# Swapping residues in a nanobody designed against CsrD

The target is the regulatory protein CsrD from Enterobacteriaceae, possibly a single domain of it.

Target sequence: MRWRTLIEQMLSRGGPRIYQKPAVMKNGNVHHRELMCRIFDGTEEVISAEYLPMVLQFGLSEEYDRQQITRLIPFLSFWPEENLALQVTVESLIRPRFQRWLRDTLRKVRISGEILLG

Starting nanobody, numbered sequentially like the target: QVQLVESGGGSVQAGGSLRLSCAASGSISSIDAIGWFRQAPGKEREGVAALKTSSGKTYYADSVKGRFTVSLDNAKNTVYLQMNSLKPEDTALYYCAAFPNLRSYRRPRELEIYWGQGTQVTVSA

Everything said here about structures and binding comes from computed predictions, not measurements.

## L111R

What happens when arginine replaces Leu111 in the binder's CDR3? This candidate ranks worse than its parent, the best design so far, and is dropped. Leu111 makes a backbone hydrogen bond with the target's Ile18 and nestles against Ile18, Gln20 and Phe75. With arginine, no reliable binding arrangement emerges, so the new contacts are unknown. A charged side chain probably suits this largely greasy site poorly.

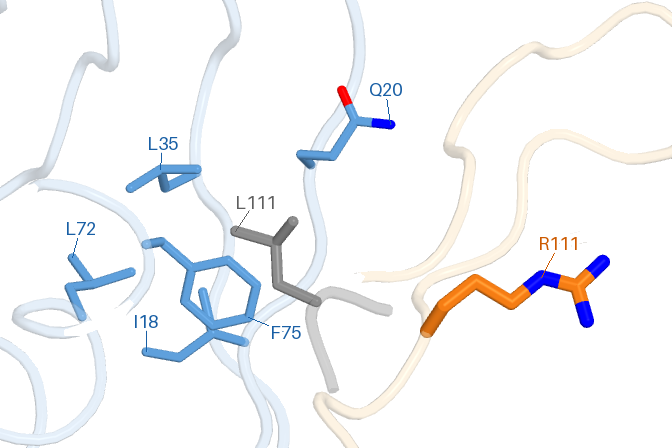
L111R laid onto the parent's pose near the target's Ile18, Gln20 and Phe75, with the old side chain gray, the new one orange and target residues blue. Dashes in these pictures mark polar contacts in a single prediction; the text follows the consensus of the predictions, so the two can differ.

## R109T

How does threonine fare in place of Arg109, also in CDR3? The modelled interaction gets stronger, and this candidate becomes the parent. Both residues pair their backbone with that of the target's Gln20, and threonine adds a side-chain hydrogen bond to it. A short, uncharged side chain may fit better along a target strand that already carries the positive Arg17 and Lys21.

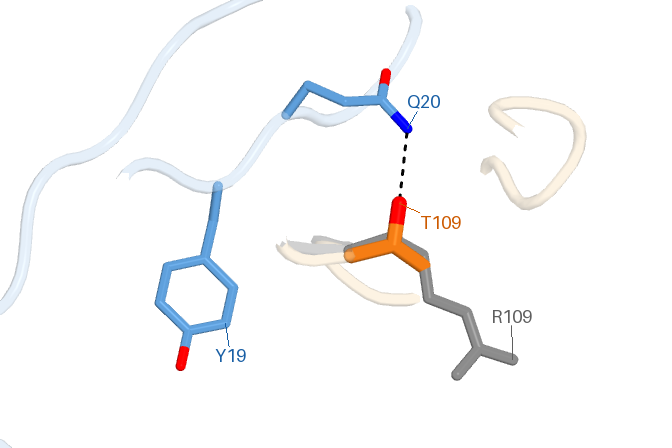
R109T beside the target's Tyr19 and Gln20.

## L102D

What does aspartate do at the binder's CDR3 position 102? Predicted binding is essentially unchanged, so the parent stays. Leu102 lies against the target's Gln20, Arg33 and Trp79, with a backbone hydrogen bond to Arg33. Aspartate trades these for a hydrogen bond to Gln20. Elsewhere, the binder's Asp32 gains a hydrogen bond to the target's Trp79 but approaches the like-charged Glu82. Gains and losses may cancel.

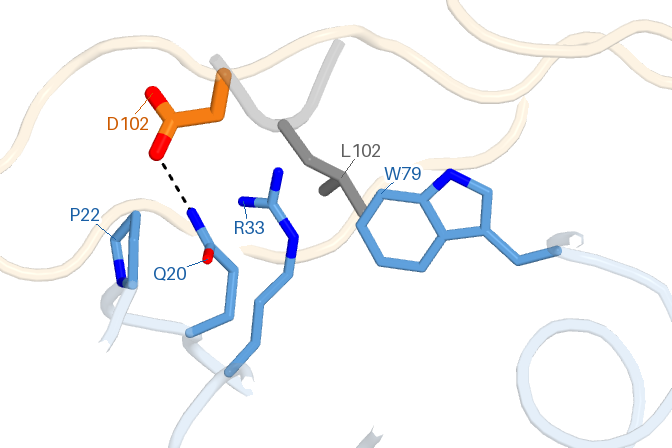
L102D among the target's Gln20, Arg33 and Trp79.

## D32H+L102I+R106K

What if one swap in CDR1 joins two in CDR3? The combination is predicted to weaken binding and is set aside. His32 hydrogen-bonds to and rests on the target's Trp79, which Asp32 only grazed, while Lys106 gains a backbone hydrogen bond to the target's Lys21. Ile102 keeps leucine's packing partners but loses the backbone bond to the target's Arg33. These mostly favorable-looking changes do not explain the result, and no single swap can be blamed.

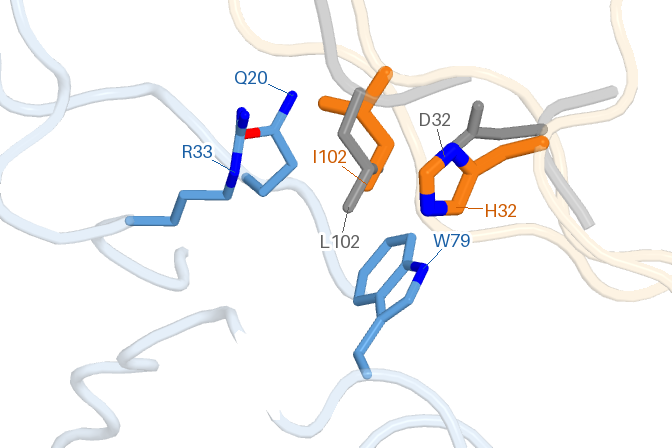
L102I and D32H near the target's Gln20, Arg33 and Trp79.

## L102Q+P108A

How do glutamine and alanine perform together in CDR3? The candidate ranks level with the parent and is not kept. Gln102 hydrogen-bonds to the target's Gln20 and Arg33 and still touches Trp79. Ala108 meets the target's Tyr19 and Met36, as proline did. Position 102 again appears to tolerate a polar residue, perhaps because its neighbors offer hydrogen bonds as well as nonpolar surface.

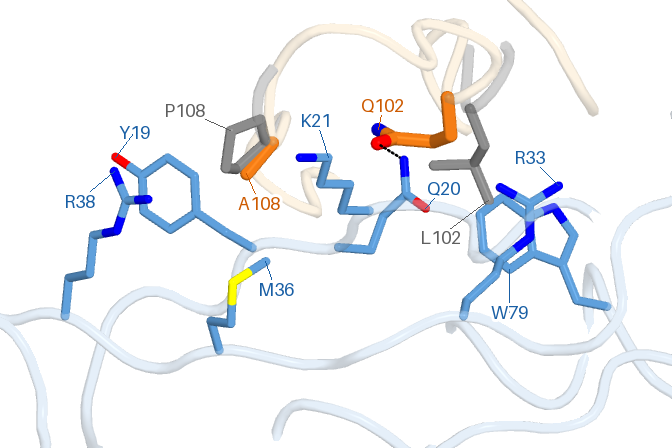
L102Q and P108A with the target's Tyr19, Gln20, Arg33, Met36 and Trp79.

## K57R+F99L+R106G

What comes of changing position 57 in CDR2 along with 99 and 106 in CDR3? These swaps are expected to enhance affinity, and all three are carried forward. Arg57 forms a salt bridge with the target's Glu81, whereas the parent's lysine had no lasting contact. Leu99 keeps phenylalanine's contacts with the target's Phe75, Phe78 and Trp79 but gives up Pro74. Position 106 only brushes the target's Lys21, before and after.

The binder's Ala33 and Ala97 also come to rest on the target's Phe78. The smaller leucine may let this aromatic patch settle closer, although the credit cannot be divided among the swaps.

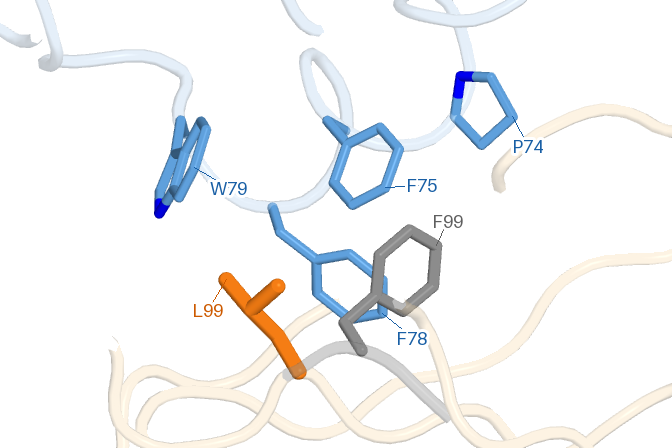
F99L against the target's Pro74, Phe75, Phe78 and Trp79.

## E112Y

What follows when tyrosine replaces Glu112 in the binder's CDR3? The candidate ranks better and takes over as parent. Both residues make only glancing contact with the target's Phe75, so the contacts offer no explanation. An effect on the loop's own shape or charge is possible.

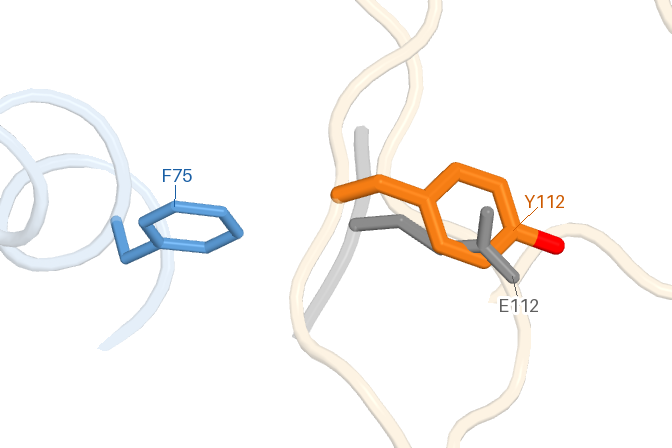
E112Y near the target's Phe75.

## R57S+T109I+Y112W

How does the binder respond to serine in CDR2 with isoleucine and tryptophan in CDR3? The modelled interaction gets far weaker, and the parent stands. The nanobody docks differently, and Ser57 lacks arginine's salt bridge to the target's Glu81. Position 109 loses its backbone pairing with the target's Gln20 and meets the target's Leu106 and Ile115 instead, while Trp112 lands on the target's Leu93. Larger nonpolar side chains might favor this other surface, but the cause is not isolated.

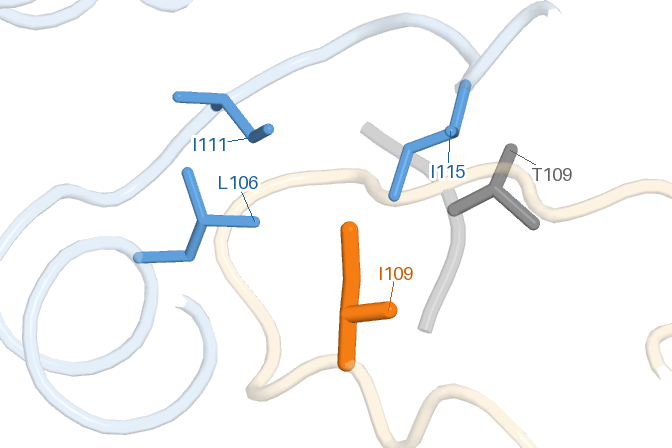
T109I, with the old binder laid onto the new pose, near the target's Leu106, Ile111 and Ile115.

## T109S

What about serine alone at the binder's position 109? Expected affinity holds steady, and threonine is retained. Serine preserves the backbone pairing with the target's Gln20 and offers a side-chain hydrogen bond that the current parent does not show. Either small hydroxyl residue seems adequate, suggesting that the backbone pairing matters more than the extra bond.

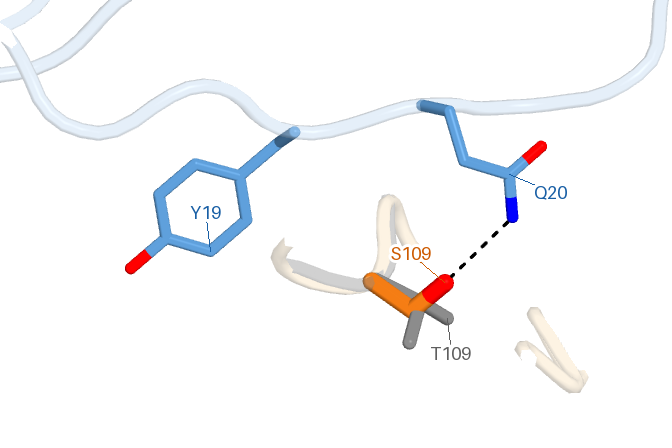
T109S beside the target's Tyr19 and Gln20.

## Y59T+E110I

What is the effect of threonine at CDR2 position 59 with isoleucine at CDR3 position 110? The pair is predicted to diminish binding sharply and is discarded. Tyr59 spreads over the target's Pro80, Glu81 and residues 111 to 113. The shorter threonine meets the target's Phe78, Pro80 and Arg110 instead. The binder's Ile110 keeps the target's Tyr19 but loses Arg17, a natural partner for glutamate.

The pose shifts, and the binder's Phe37 leaves the target's Pro74 and Ser77. Either swap could have unsettled the fit.

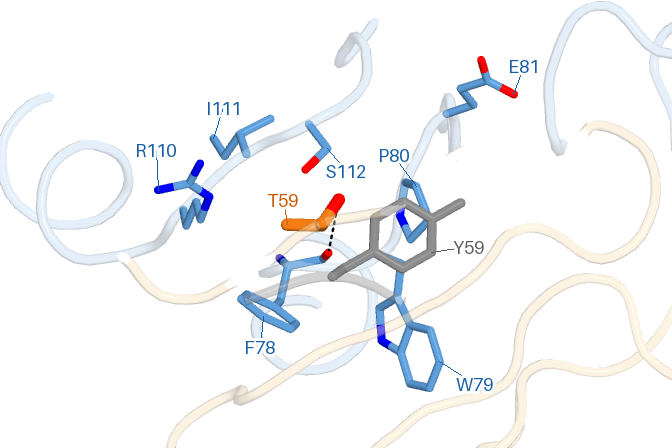
Y59T near the target's Phe78, Pro80, Glu81 and Arg110.

## A33I

How does isoleucine compare with Ala33 in the binder's CDR1? It is expected to reduce affinity, so alanine stays. Both touch the target's Phe78, but the binder's Ile113 now loses that ring, and its Leu102 loses a backbone hydrogen bond to the target's Gln20. The branched side chain probably crowds a spot that alanine already fills.

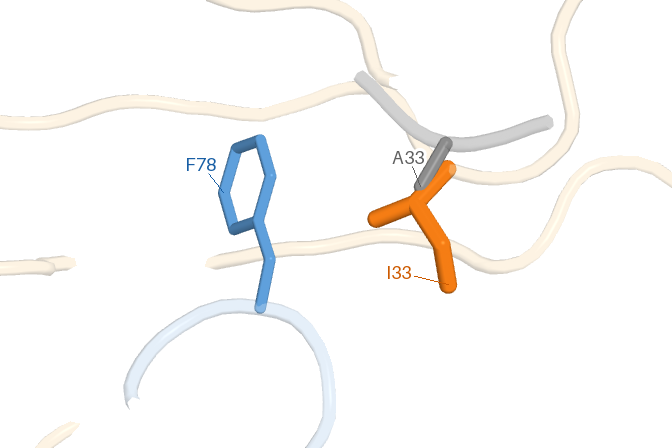
A33I against the target's Phe78.

## R57S+I113L

What happens when serine at CDR2 position 57 accompanies leucine at CDR3 position 113? This pairing is predicted to boost binding and becomes the parent. Ser57 forfeits the salt bridge to the target's Glu81, so that bridge appears dispensable. Leu113 covers the target's Pro74, Phe75 and Phe78 just as isoleucine did, and the binder's Pro108 gains contact with the target's Lys21. Leucine's shape may fit the helix better, though neither swap is tested alone.

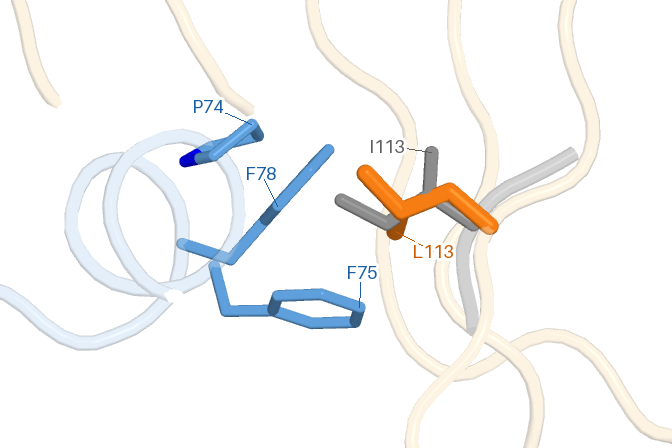
I113L against the target's Pro74, Phe75 and Phe78.

## G35I+P108W+L113Y

Where do three larger side chains, one in CDR1 and two in CDR3, take the design? The candidate ranks far worse, and none is kept. Ile35 presses on the target's Phe78, which glycine hardly reached. Trp108 extends beyond proline's partners to the target's Gln20, Glu34 and Leu35. Tyr113 hydrogen-bonds to the backbone of the target's Pro74 but loses Phe78, as do the binder's Ala33 and Phe37. The added bulk seems to disrupt existing packing.

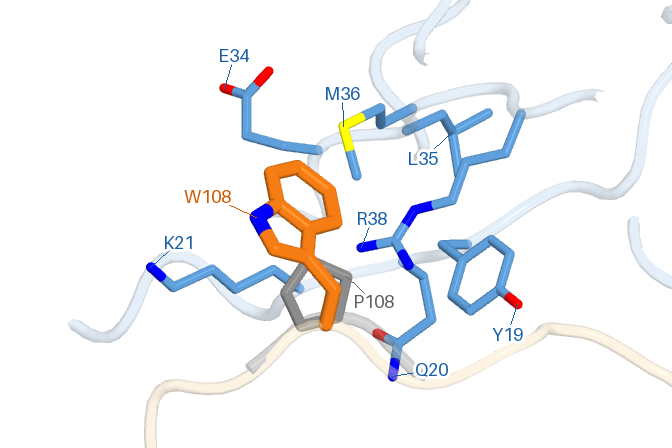
P108W among the target's Tyr19, Gln20, Lys21, Glu34, Leu35 and Met36.

## G35F+L102I+P108F

And with phenylalanine at binder positions 35 and 108, plus isoleucine at 102? Predicted binding weakens greatly, leaving the parent in place. Phe35 reaches the target's Pro74 and Phe78, Phe108 adds the target's Arg38, and Ile102 loses leucine's backbone hydrogen bond to the target's Gln20. The pose moves, and the binder's Phe37 comes away from the target's Pro74, Ser77 and Phe78. Crowding is again plausible, but positions 35 and 108 are only enlarged together, so their effects cannot be separated.

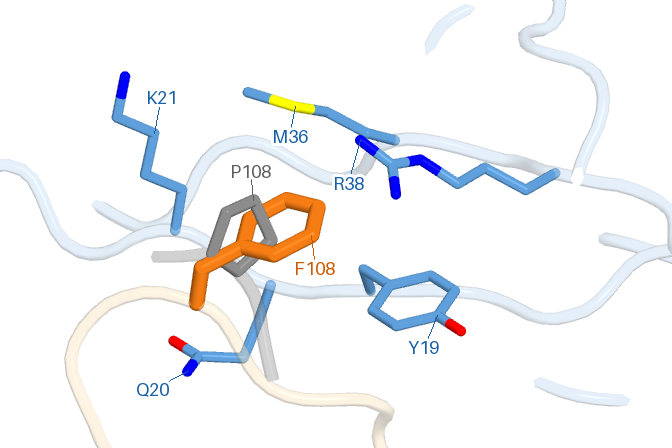
P108F near the target's Tyr19, Lys21, Met36 and Arg38.

## L113Y

What does tyrosine at the binder's position 113 do by itself? The modelled interaction gets weaker, and leucine remains. Tyrosine keeps the target's Pro74, Phe75 and Phe78 and hydrogen-bonds to Pro74's backbone. However, the binder's Leu99 loses the target's Phe78, and its Trp115 loses Pro74, suggesting that the ring displaces its neighbors. The decline is smaller than with G35I+P108W+L113Y, so the other swaps there probably contributed.

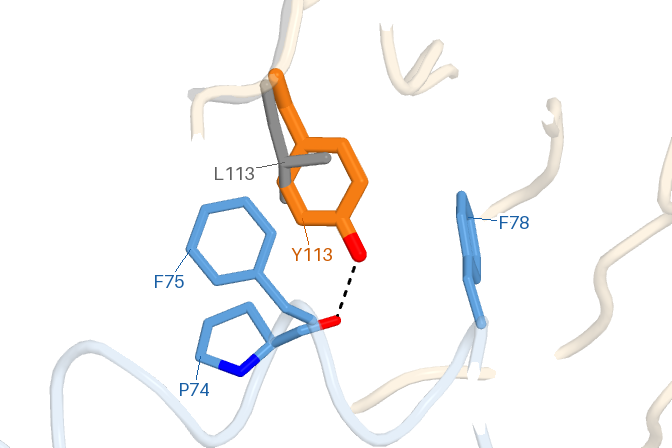
L113Y against the target's Pro74, Phe75 and Phe78.

## What the predictions favor

The best design carries K57S+F99L+R106G+R109T+E112Y+I113L. It ranks far better than the start, and its interface is predicted with confidence.

Final sequence: QVQLVESGGGSVQAGGSLRLSCAASGSISSIDAIGWFRQAPGKEREGVAALKTSSGSTYYADSVKGRFTVSLDNAKNTVYLQMNSLKPEDTALYYCAALPNLRSYGRPTELYLYWGQGTQVTVSA

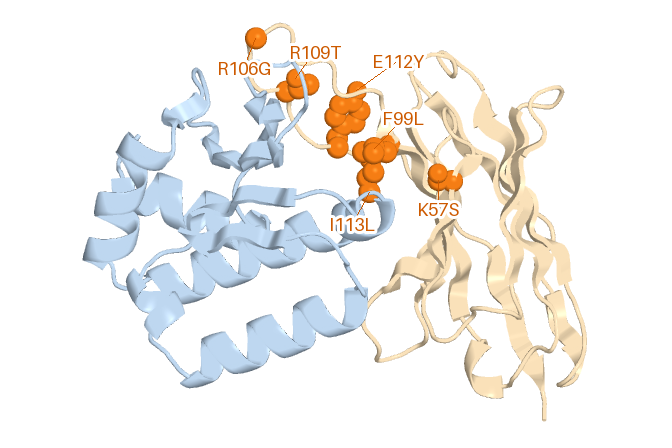
The final complex, with the target pale blue, the binder pale orange and side chains that differ from the start as orange spheres.

The predictions favor snug nonpolar coverage of the target's Pro74, Phe75, Phe78 and Trp79. The binder supplies it with leucines at 99, 111 and 113, small alanines at 33 and 50, and the framework aromatics Phe37 and Trp115.

They also favor backbone pairing of binder positions 109 and 111 with the target's Gln20 and Ile18, with threonine or serine at 109. Alongside, the binder's Pro108 and Glu110 rest on the target's Tyr19. The binder's Tyr59 meets the target's Pro80, and its Asp62 forms a salt bridge with the target's Arg110. Binder position 102 tolerates leucine or a polar residue, 57 needs no salt bridge, and tyrosine is preferred to glutamate at 112 for reasons that remain unclear.

In the binder, the predictions argue against arginine at 111, isoleucine at 33, tyrosine at 113, enlarging 35 and 108 together, and replacing Tyr59 and Glu110 together. New contacts seem to offer little when they disturb the packing around the target's Phe78 or the pairing along its strand.